Q: The target is an HPt domain-containing protein from Gammaproteobacteria: MRTFDLTAALGDRANQPEISRLLVAQLMTSNNEDTRKLRRAQEREQTQELNELAHRLAGMASLIHAHAVERACHQLEIACGESSVRKLADAVDDLVTALGELQCELHDWMTMTAPQGTAKS

The starting nanobody, numbered sequentially along the chain, is: QVQLVESGGGLVQPGRSLRLSCAASGYTIPGKEAAWYRQAPGKQRELVASIFFFDNTDYADSVKGRFTISRDNGKNTVYLQMNSLKPEDTAVYYCNVGRNRYWGQGTQVTVSS

Folding the sequences together gives this model.
């Protein structure tokens, strides 16, 4: 069972592999960049930037029903508002973990849906 | 039990290259976060390079363009290729995995005439 739903984001266009593959490629690229930004913001103790990243990532996660990422984003937003150093660090770690799991599933989806070779001649 | 073994450090002249290796046992590197840190005498440990799931990498500004983090999933090993070395790169280099939980013993890199 996948942890994301492309039909939720694309509707009927999810049946078009080219469009679905473009979306997944864009998500993988964006999520990789946001993972880097989360760790940089954590290292620099930039709580407001962490909150903004969490909000943006929650929007993406909601669009594709990536519920684990969405929940982790929500917890990070809460931790940003509470000014707890320990809760903030734990929330960032949980979000990065959830993103990593999503990225693995997106990658597996890309591999499974890759065009077959043209061995027929 | 997690063990990390760093190797590849040494004494080199400025402008030369070194490749550091970090072999892991008891911890699976593929698909997970790993990093290289360094600590010069009297300074705080600083992040040098990170590798996340797949080929997602990030670098400190001071090493960007000169250092490359990579991994070999078949060997459960993380690498740091260090090119165009400068005296200010002199430090003990540490491999880190498990969200700062597991650290290697460190390998000395000295860049000096």
């Amino acid at each position: 069972m996948r942890t994301f739903d492309l039909t939720a984001a694309l509707g009927d266009r999810a049946n078009q592999p080219e469009i679905s593959r473009l979306l997944v490629a864009q998500l993988m690229t964006s999520n990789n960049e946001d993972t880097r930004k989360l760790r940089r913001a954590q290292e620099r103790e930039q709580t407001q930037e962490l909150n903004e990243l969490a909000h943006r990532l929650a929007g993406m996660a909601s669009l594709i029903h990536a519920h684990a990422v969405e929940r982790a984003c929500h917890q990070l937003e809460i931790a940003c508002g509470e000014s707890s150093v320990r809760k903030l660090a734990d929330a960032v770690d949980d979000l990065v973990t959830a993103l990593g799991e999503l990225q693995c599933e997106l990658h597996d989806w890309m591999t499974m849906t890759a065009p077959q070779g043209t061995a027929k001649s | 039990q997690v063990q990390l073994v760093e190797s590849g450090g040494g004494l080199v002249q400025p402008g030369r290259s070194l490749r550091l290796s970090c072999a892991a046992s008891g911890y699976t590197i593929p698909g997970k976060e790993a990093a290289w840190y360094r600590q010069a005498p009297g300074k705080q440990r600083e992040l040098v390079a990170s590798i996340f799931f797949f080929d997602n990498t990030d670098y400190a500004d001071s090493v960007k363009g000169r250092f490359t983090i990579s991994r070999d999933n078949g060997k459960n090993t993380v690498y740091l290729q260090m090119n165009s070395l400068k005296p200010e790169d002199t430090a003990v280099y540490y491999c880190n995995v498990g969200r700062n939980r597991y650290w290697g013993q460190g390998t000395q890199v000295t860049v000096s005439s």

A: All structures and binding outcomes here are computed predictions, not measurements.

Q: The first design is F52I+F54Q, in CDR2. Phe52 rests against the target's Thr35, Arg36 and Arg39, and Phe54 against its Gln103, Cys104 and His107. What happens?

A: Predicted affinity is lower, and the nanobody has no reliable placement. Losing two aromatic rings probably costs close contact with the target's helices, though either mutation could be responsible.

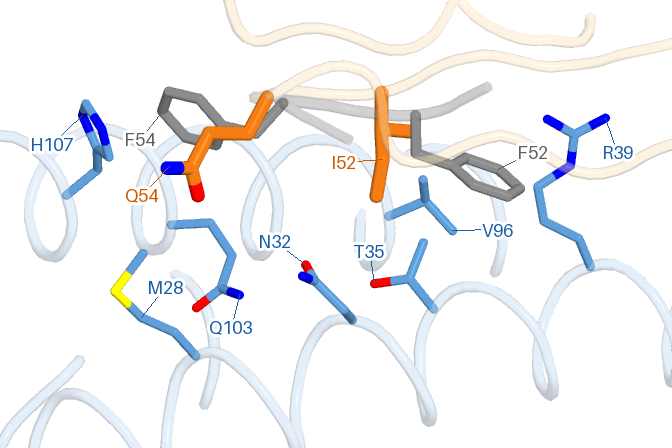
F52I+F54Q near the target's Thr35, Arg39, Gln103 and His107, with old side chains gray, new ones orange and target residues blue. These views use one predicted model apiece and draw its polar contacts as dashes; only those that persist from model to model count as bonds in the text.

Q: In CDR1, the binder's Glu33 forms a salt bridge with the target's Arg39. What does E33D do?

A: It is a far poorer predicted binder, with no dependable docking. Aspartate keeps the charge but is one methylene shorter, so reach seems to matter.

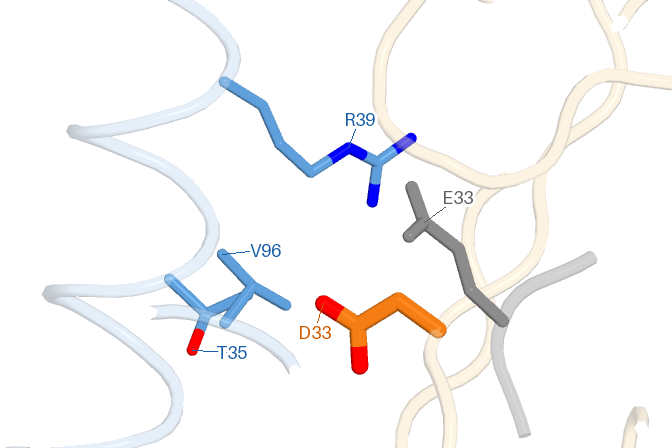
E33D beside the target's Thr35, Arg39 and Val96.

Q: Asp58 in CDR2 lies against the target's Arg36 and pairs with its Arg40. How does D58W fare?

A: The calculation strongly disfavors it and leaves the binding mode uncertain. Tryptophan adds bulk and removes a negative charge that likely suits these arginines.

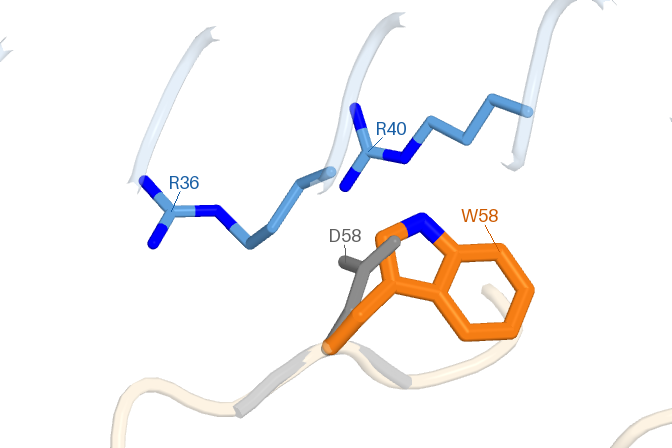
D58W, overlaid on the reference pose, with the target's Arg36 and Arg40.

Q: Gly31 in CDR1 makes no consistent target contact. What about G31N?

A: Predicted binding is improved, and this design becomes the reference. Asn31 makes no consistent contact either, so the contacts do not explain the gain. Replacing a flexible glycine might steady the loop.

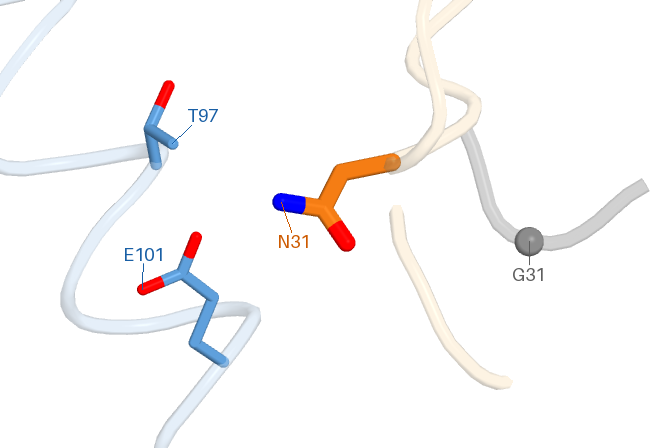
G31N near the target's Thr97 and Glu101, with the old binder overlaid on the new pose.

Q: Next is N56Y+R99K. Asn56 in CDR2 hydrogen-bonds to the target's Arg36 and the backbone of its Asn32. Arg99 in CDR3 touches the target's Asp93 and forms a salt bridge with Asp94.

A: Predicted affinity is much lower, and no trustworthy complex emerges. Tyrosine may not reproduce the amide's hydrogen bonds, and lysine offers fewer ways to engage a carboxylate. Their effects cannot be separated.

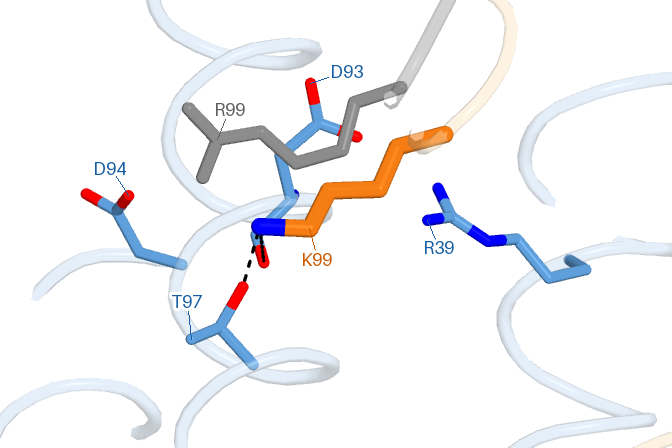
R99K with the target's Arg39, Asp93, Asp94 and Thr97.

Q: And N56Q alone, changing that same partner of the target's Asn32 and Arg36?

A: It is predicted to impair binding severely, leaving the placement unresolved. The extra methylene probably moves the amide out of position for those hydrogen bonds.

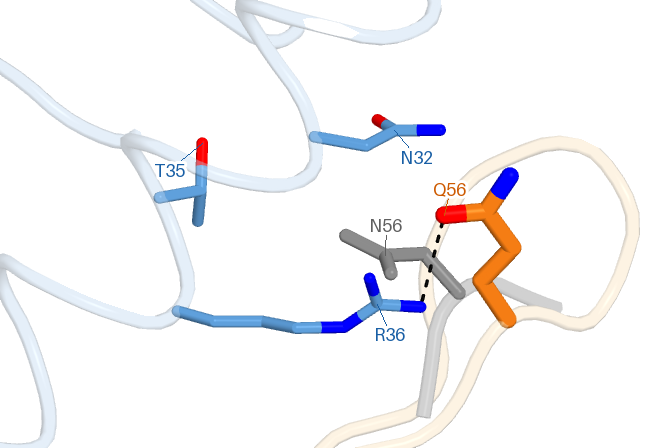
N56Q beside the target's Asn32, Thr35 and Arg36.

Q: What of F53P+N56F? In CDR2, Phe53 sits against the target's Gly100, while Asn56 still bonds to its Asn32 and Arg36.

A: The pair is favored by the calculation and joins Asn31 in the reference. Pro53 keeps the Gly100 contact, and Phe56 lies against Asn32 and Arg36 without the hydrogen bonds. A flat ring can stack on amide and guanidinium groups, and proline may set the loop's shape, but this design cannot divide the credit.

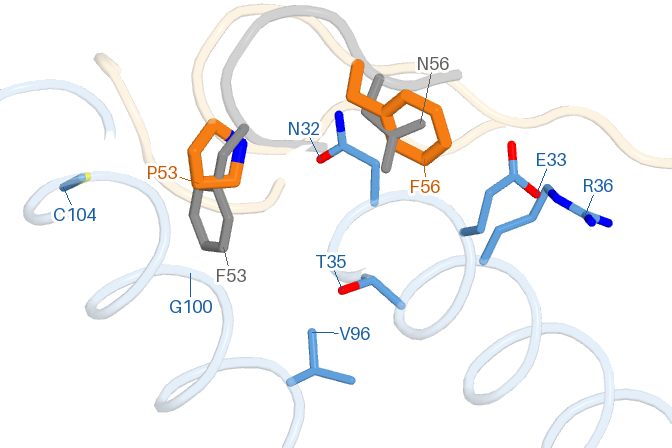
F53P+N56F with the target's Asn32, Arg36 and Gly100.

Q: Phe52 now contacts the target's Thr35 and Arg39, and Asp58 its Arg36 and Arg40. How does F52H+D58L compare?

A: Predicted binding is sharply reduced, with no credible docking. Histidine is smaller and more polar than phenylalanine, and leucine cannot form a salt bridge. Either could account for the loss.

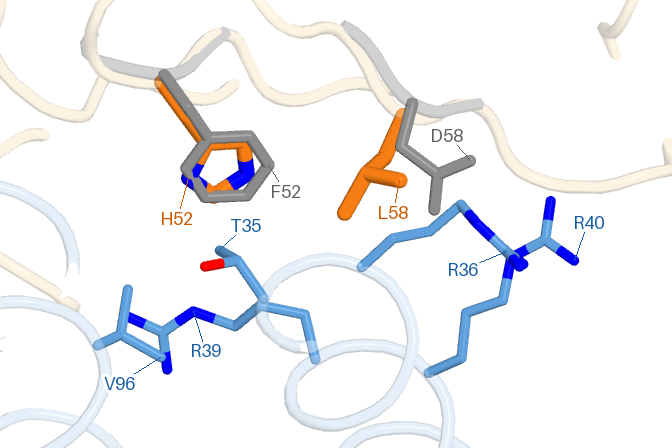
F52H+D58L, overlaid on the reference pose, near the target's Thr35, Arg36, Arg39 and Arg40.

Q: What does F56H do to the ring lying against the target's Asn32 and Arg36?

A: It gives a much poorer predicted binder whose position is uncertain. A smaller, polar ring presumably covers this patch less well.

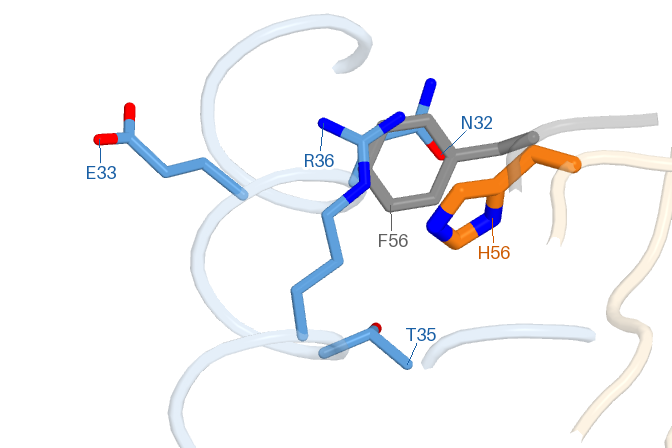
F56H near the target's Asn32, Glu33, Thr35 and Arg36.

Q: And F56M, putting methionine at that Asn32 and Arg36 contact?

A: Predicted affinity is far lower, and the complex is poorly defined. Methionine is hydrophobic but flexible and has no flat face, which suggests that hydrophobicity alone is insufficient.

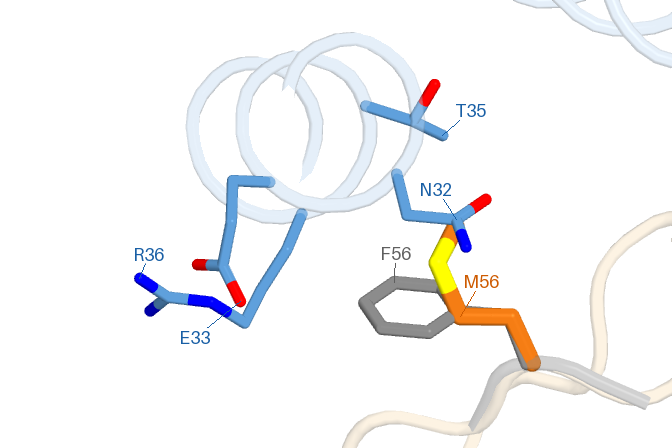
F56M, overlaid on the reference pose, with the target's Asn32 and Arg36.

Q: Gly98 in CDR3 has no regular partner on the target. What follows from G98R?

A: It is predicted to improve binding and is carried into the reference. Arg98 forms a salt bridge with the target's Asp94, while the binder's Arg99 gives up that bridge and rests near the like-charged Arg39 of the target. Added positive charge by an acidic patch may help, although exchanging one bridge for another only partly explains the gain.

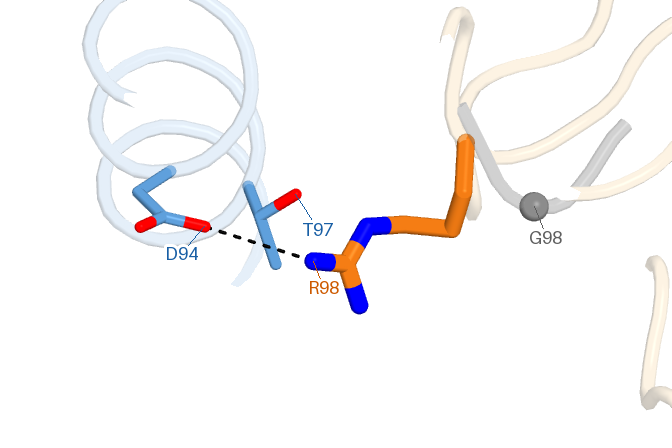
G98R beside the target's Asp94 and Thr97.

Q: Next comes F52H+T57L. Phe52 touches the target's Thr35 and Arg39, whereas Thr57, also in CDR2, has no lasting contact.

A: The pair is heavily disfavored by the calculation, with no settled binding mode. His52 is shared with an earlier large loss, which casts suspicion on it, but it never appears alone.

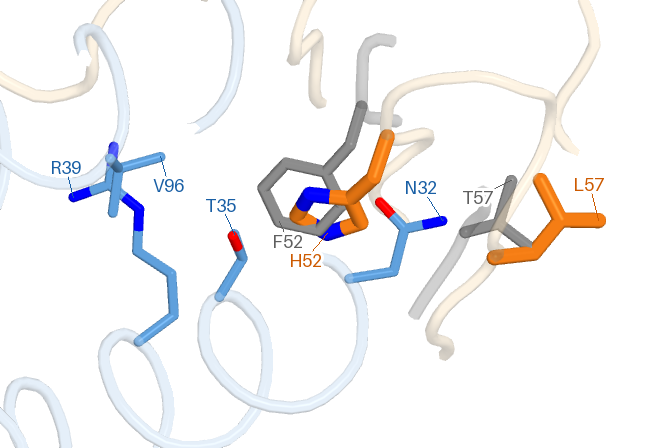
F52H+T57L near the target's Asn32, Thr35, Arg39 and Val96.

Q: How does F56L do in place of the phenylalanine on the target's Asn32 and Arg36?

A: Predicted binding is greatly reduced, and the docking is unreliable. Branched leucine, like methionine, probably cannot stand in for a flat ring.

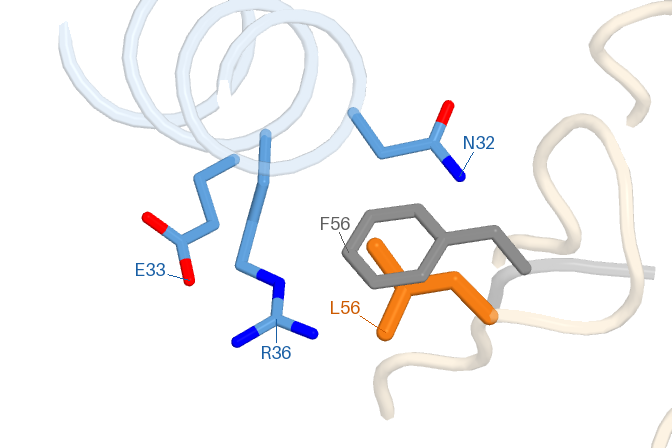
F56L with the target's Asn32, Glu33 and Arg36.

Q: And F56W, a larger ring at the same Asn32 and Arg36 site?

A: It is a far poorer predicted binder. Trp56 touches the target's Asn32 and Glu33 but not Arg36. Pro53 also loses the target's Gly100, and Arg98 its bridge to Asp94. The indole seems to shift the whole nanobody, so ring size appears to matter too.

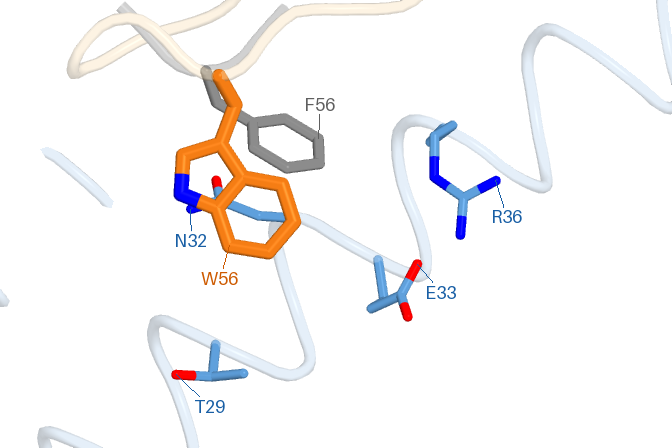
F56W among the target's Thr29, Asn32, Glu33 and Arg36.

Q: Pro30 in CDR1 has no persistent contact, and Phe54 meets the target's Gln103, Cys104 and His107. What about P30S+F54L?

A: Predicted affinity is higher, so the reference takes both mutations. Ser30 has no persistent contact either. Leu54 keeps Gln103 and His107 but not Cys104, and the binder's Phe52 gains the target's Val96. A smaller side chain or a freer CDR1 may let the loops settle closer, though neither mutation is isolated.

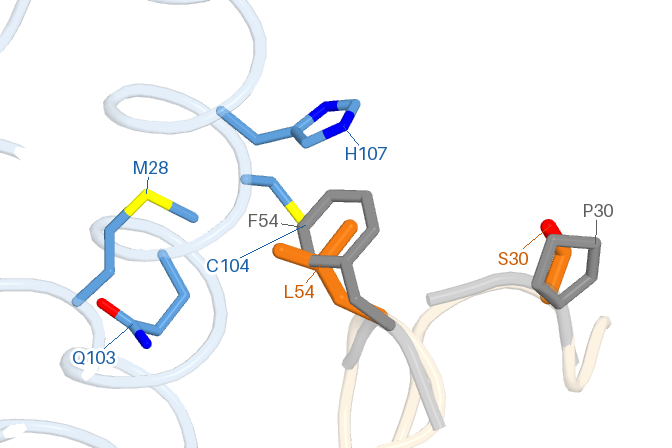
P30S+F54L with the target's Met28, Gln103, Cys104 and His107.

Q: Thr57 now grazes the target's Arg36, and Asp58 forms salt bridges with both Arg36 and Arg40. What does T57N+D58E give?

A: It is predicted to impair binding greatly. Asn57 makes no stable contact, and Glu58 keeps Arg36 but loses Arg40. The longer acid may sit poorly between the arginines, though Asn57 could contribute.

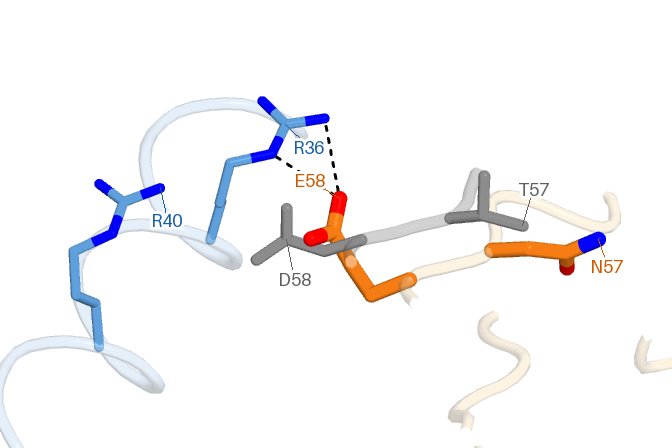
T57N+D58E beside the target's Arg36 and Arg40.

Q: Pro53 sits against the target's Gly100. What happens with P53F, which restores the starting residue?

A: Predicted affinity is much lower. Phe53 touches Gly100 and Cys104, but the binder's Asn31 loses a contact it has by now made with Cys104, and Phe52 loses Val96. The ring probably crowds its neighbors off the helix. This isolates proline's value, at least in the present background.

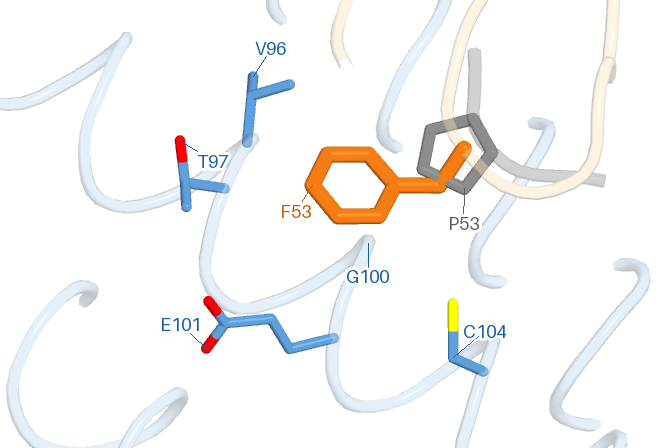
P53F near the target's Val96, Gly100 and Cys104.

Q: Asp58 pairs with the target's Arg36 and Arg40, while Arg99 touches its Asp93 and lies near the like-charged Arg39. How does D58T+R99W fare?

A: Predicted binding is much reduced, and no convincing placement is found. Tryptophan would remove the repulsion with Arg39, but the lost salt bridges at position 58 or the new bulk at 99 may outweigh that.

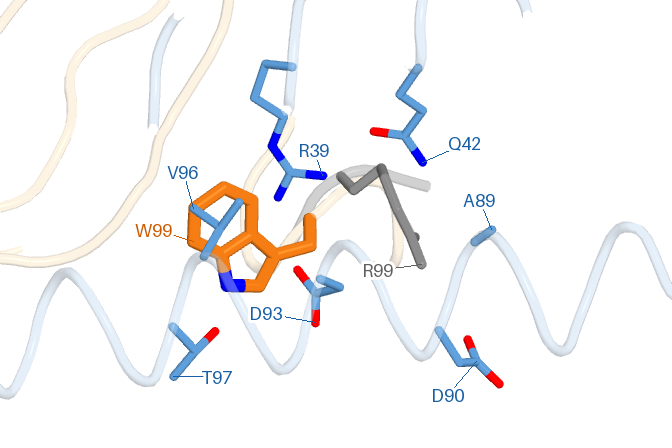
R99W, overlaid on the reference pose, with the target's Arg39, Asp90, Asp93 and Val96.

Q: Which design is best overall?

A: The one carrying P30S+G31N+F53P+F54L+N56F+G98R. It is a far better predicted binder than the start, and its interface is modelled with confidence.

Its sequence is: QVQLVESGGGLVQPGRSLRLSCAASGYTISNKEAAWYRQAPGKQRELVASIFPLDFTDYADSVKGRFTISRDNGKNTVYLQMNSLKPEDTAVYYCNVRRNRYWGQGTQVTVSS

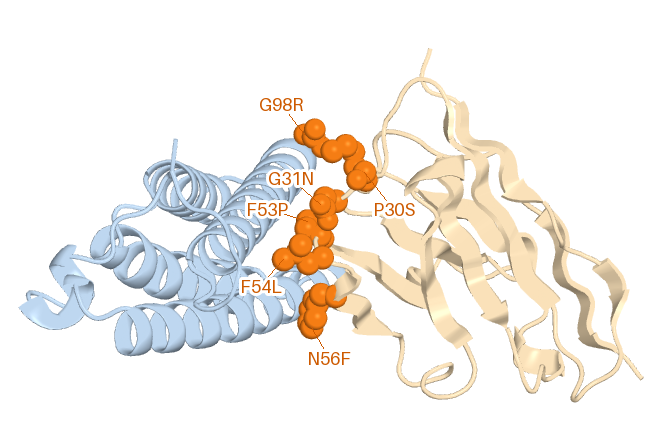
The final complex, with the target pale blue, the binder pale orange and side chains that differ from the start as orange spheres.

Q: What does this target want from a binder?

A: The predictions favor a CDR2 that fits closely against the target's helices. That means Phe52 on Thr35, Arg39 and Val96, compact Pro53 over Gly100, Leu54 on Gln103 and His107, and Phe56 on Asn32 and Arg36. In CDR1, Asn31 adds a contact with the target's Cys104.

They also favor acids of the appropriate length facing the target's arginines: glutamate at binder position 33 for Arg39, and aspartate at 58 for Arg36 and Arg40. A basic CDR3 suits the acidic side, with Arg99 by the target's Asp93 and Arg101 paired with its Asp90. Arg98 is favored too, although its bridge to Asp94 is not among the final contacts.

The calculations argue against shortening Glu33, returning phenylalanine to 53, or replacing Phe56 with histidine, methionine, leucine or tryptophan. Every design that alters Phe52 or Asp58 is also disfavored, though mostly alongside a second mutation. On this surface, even a substitution that keeps the charge or aromatic character can sharply lower predicted affinity.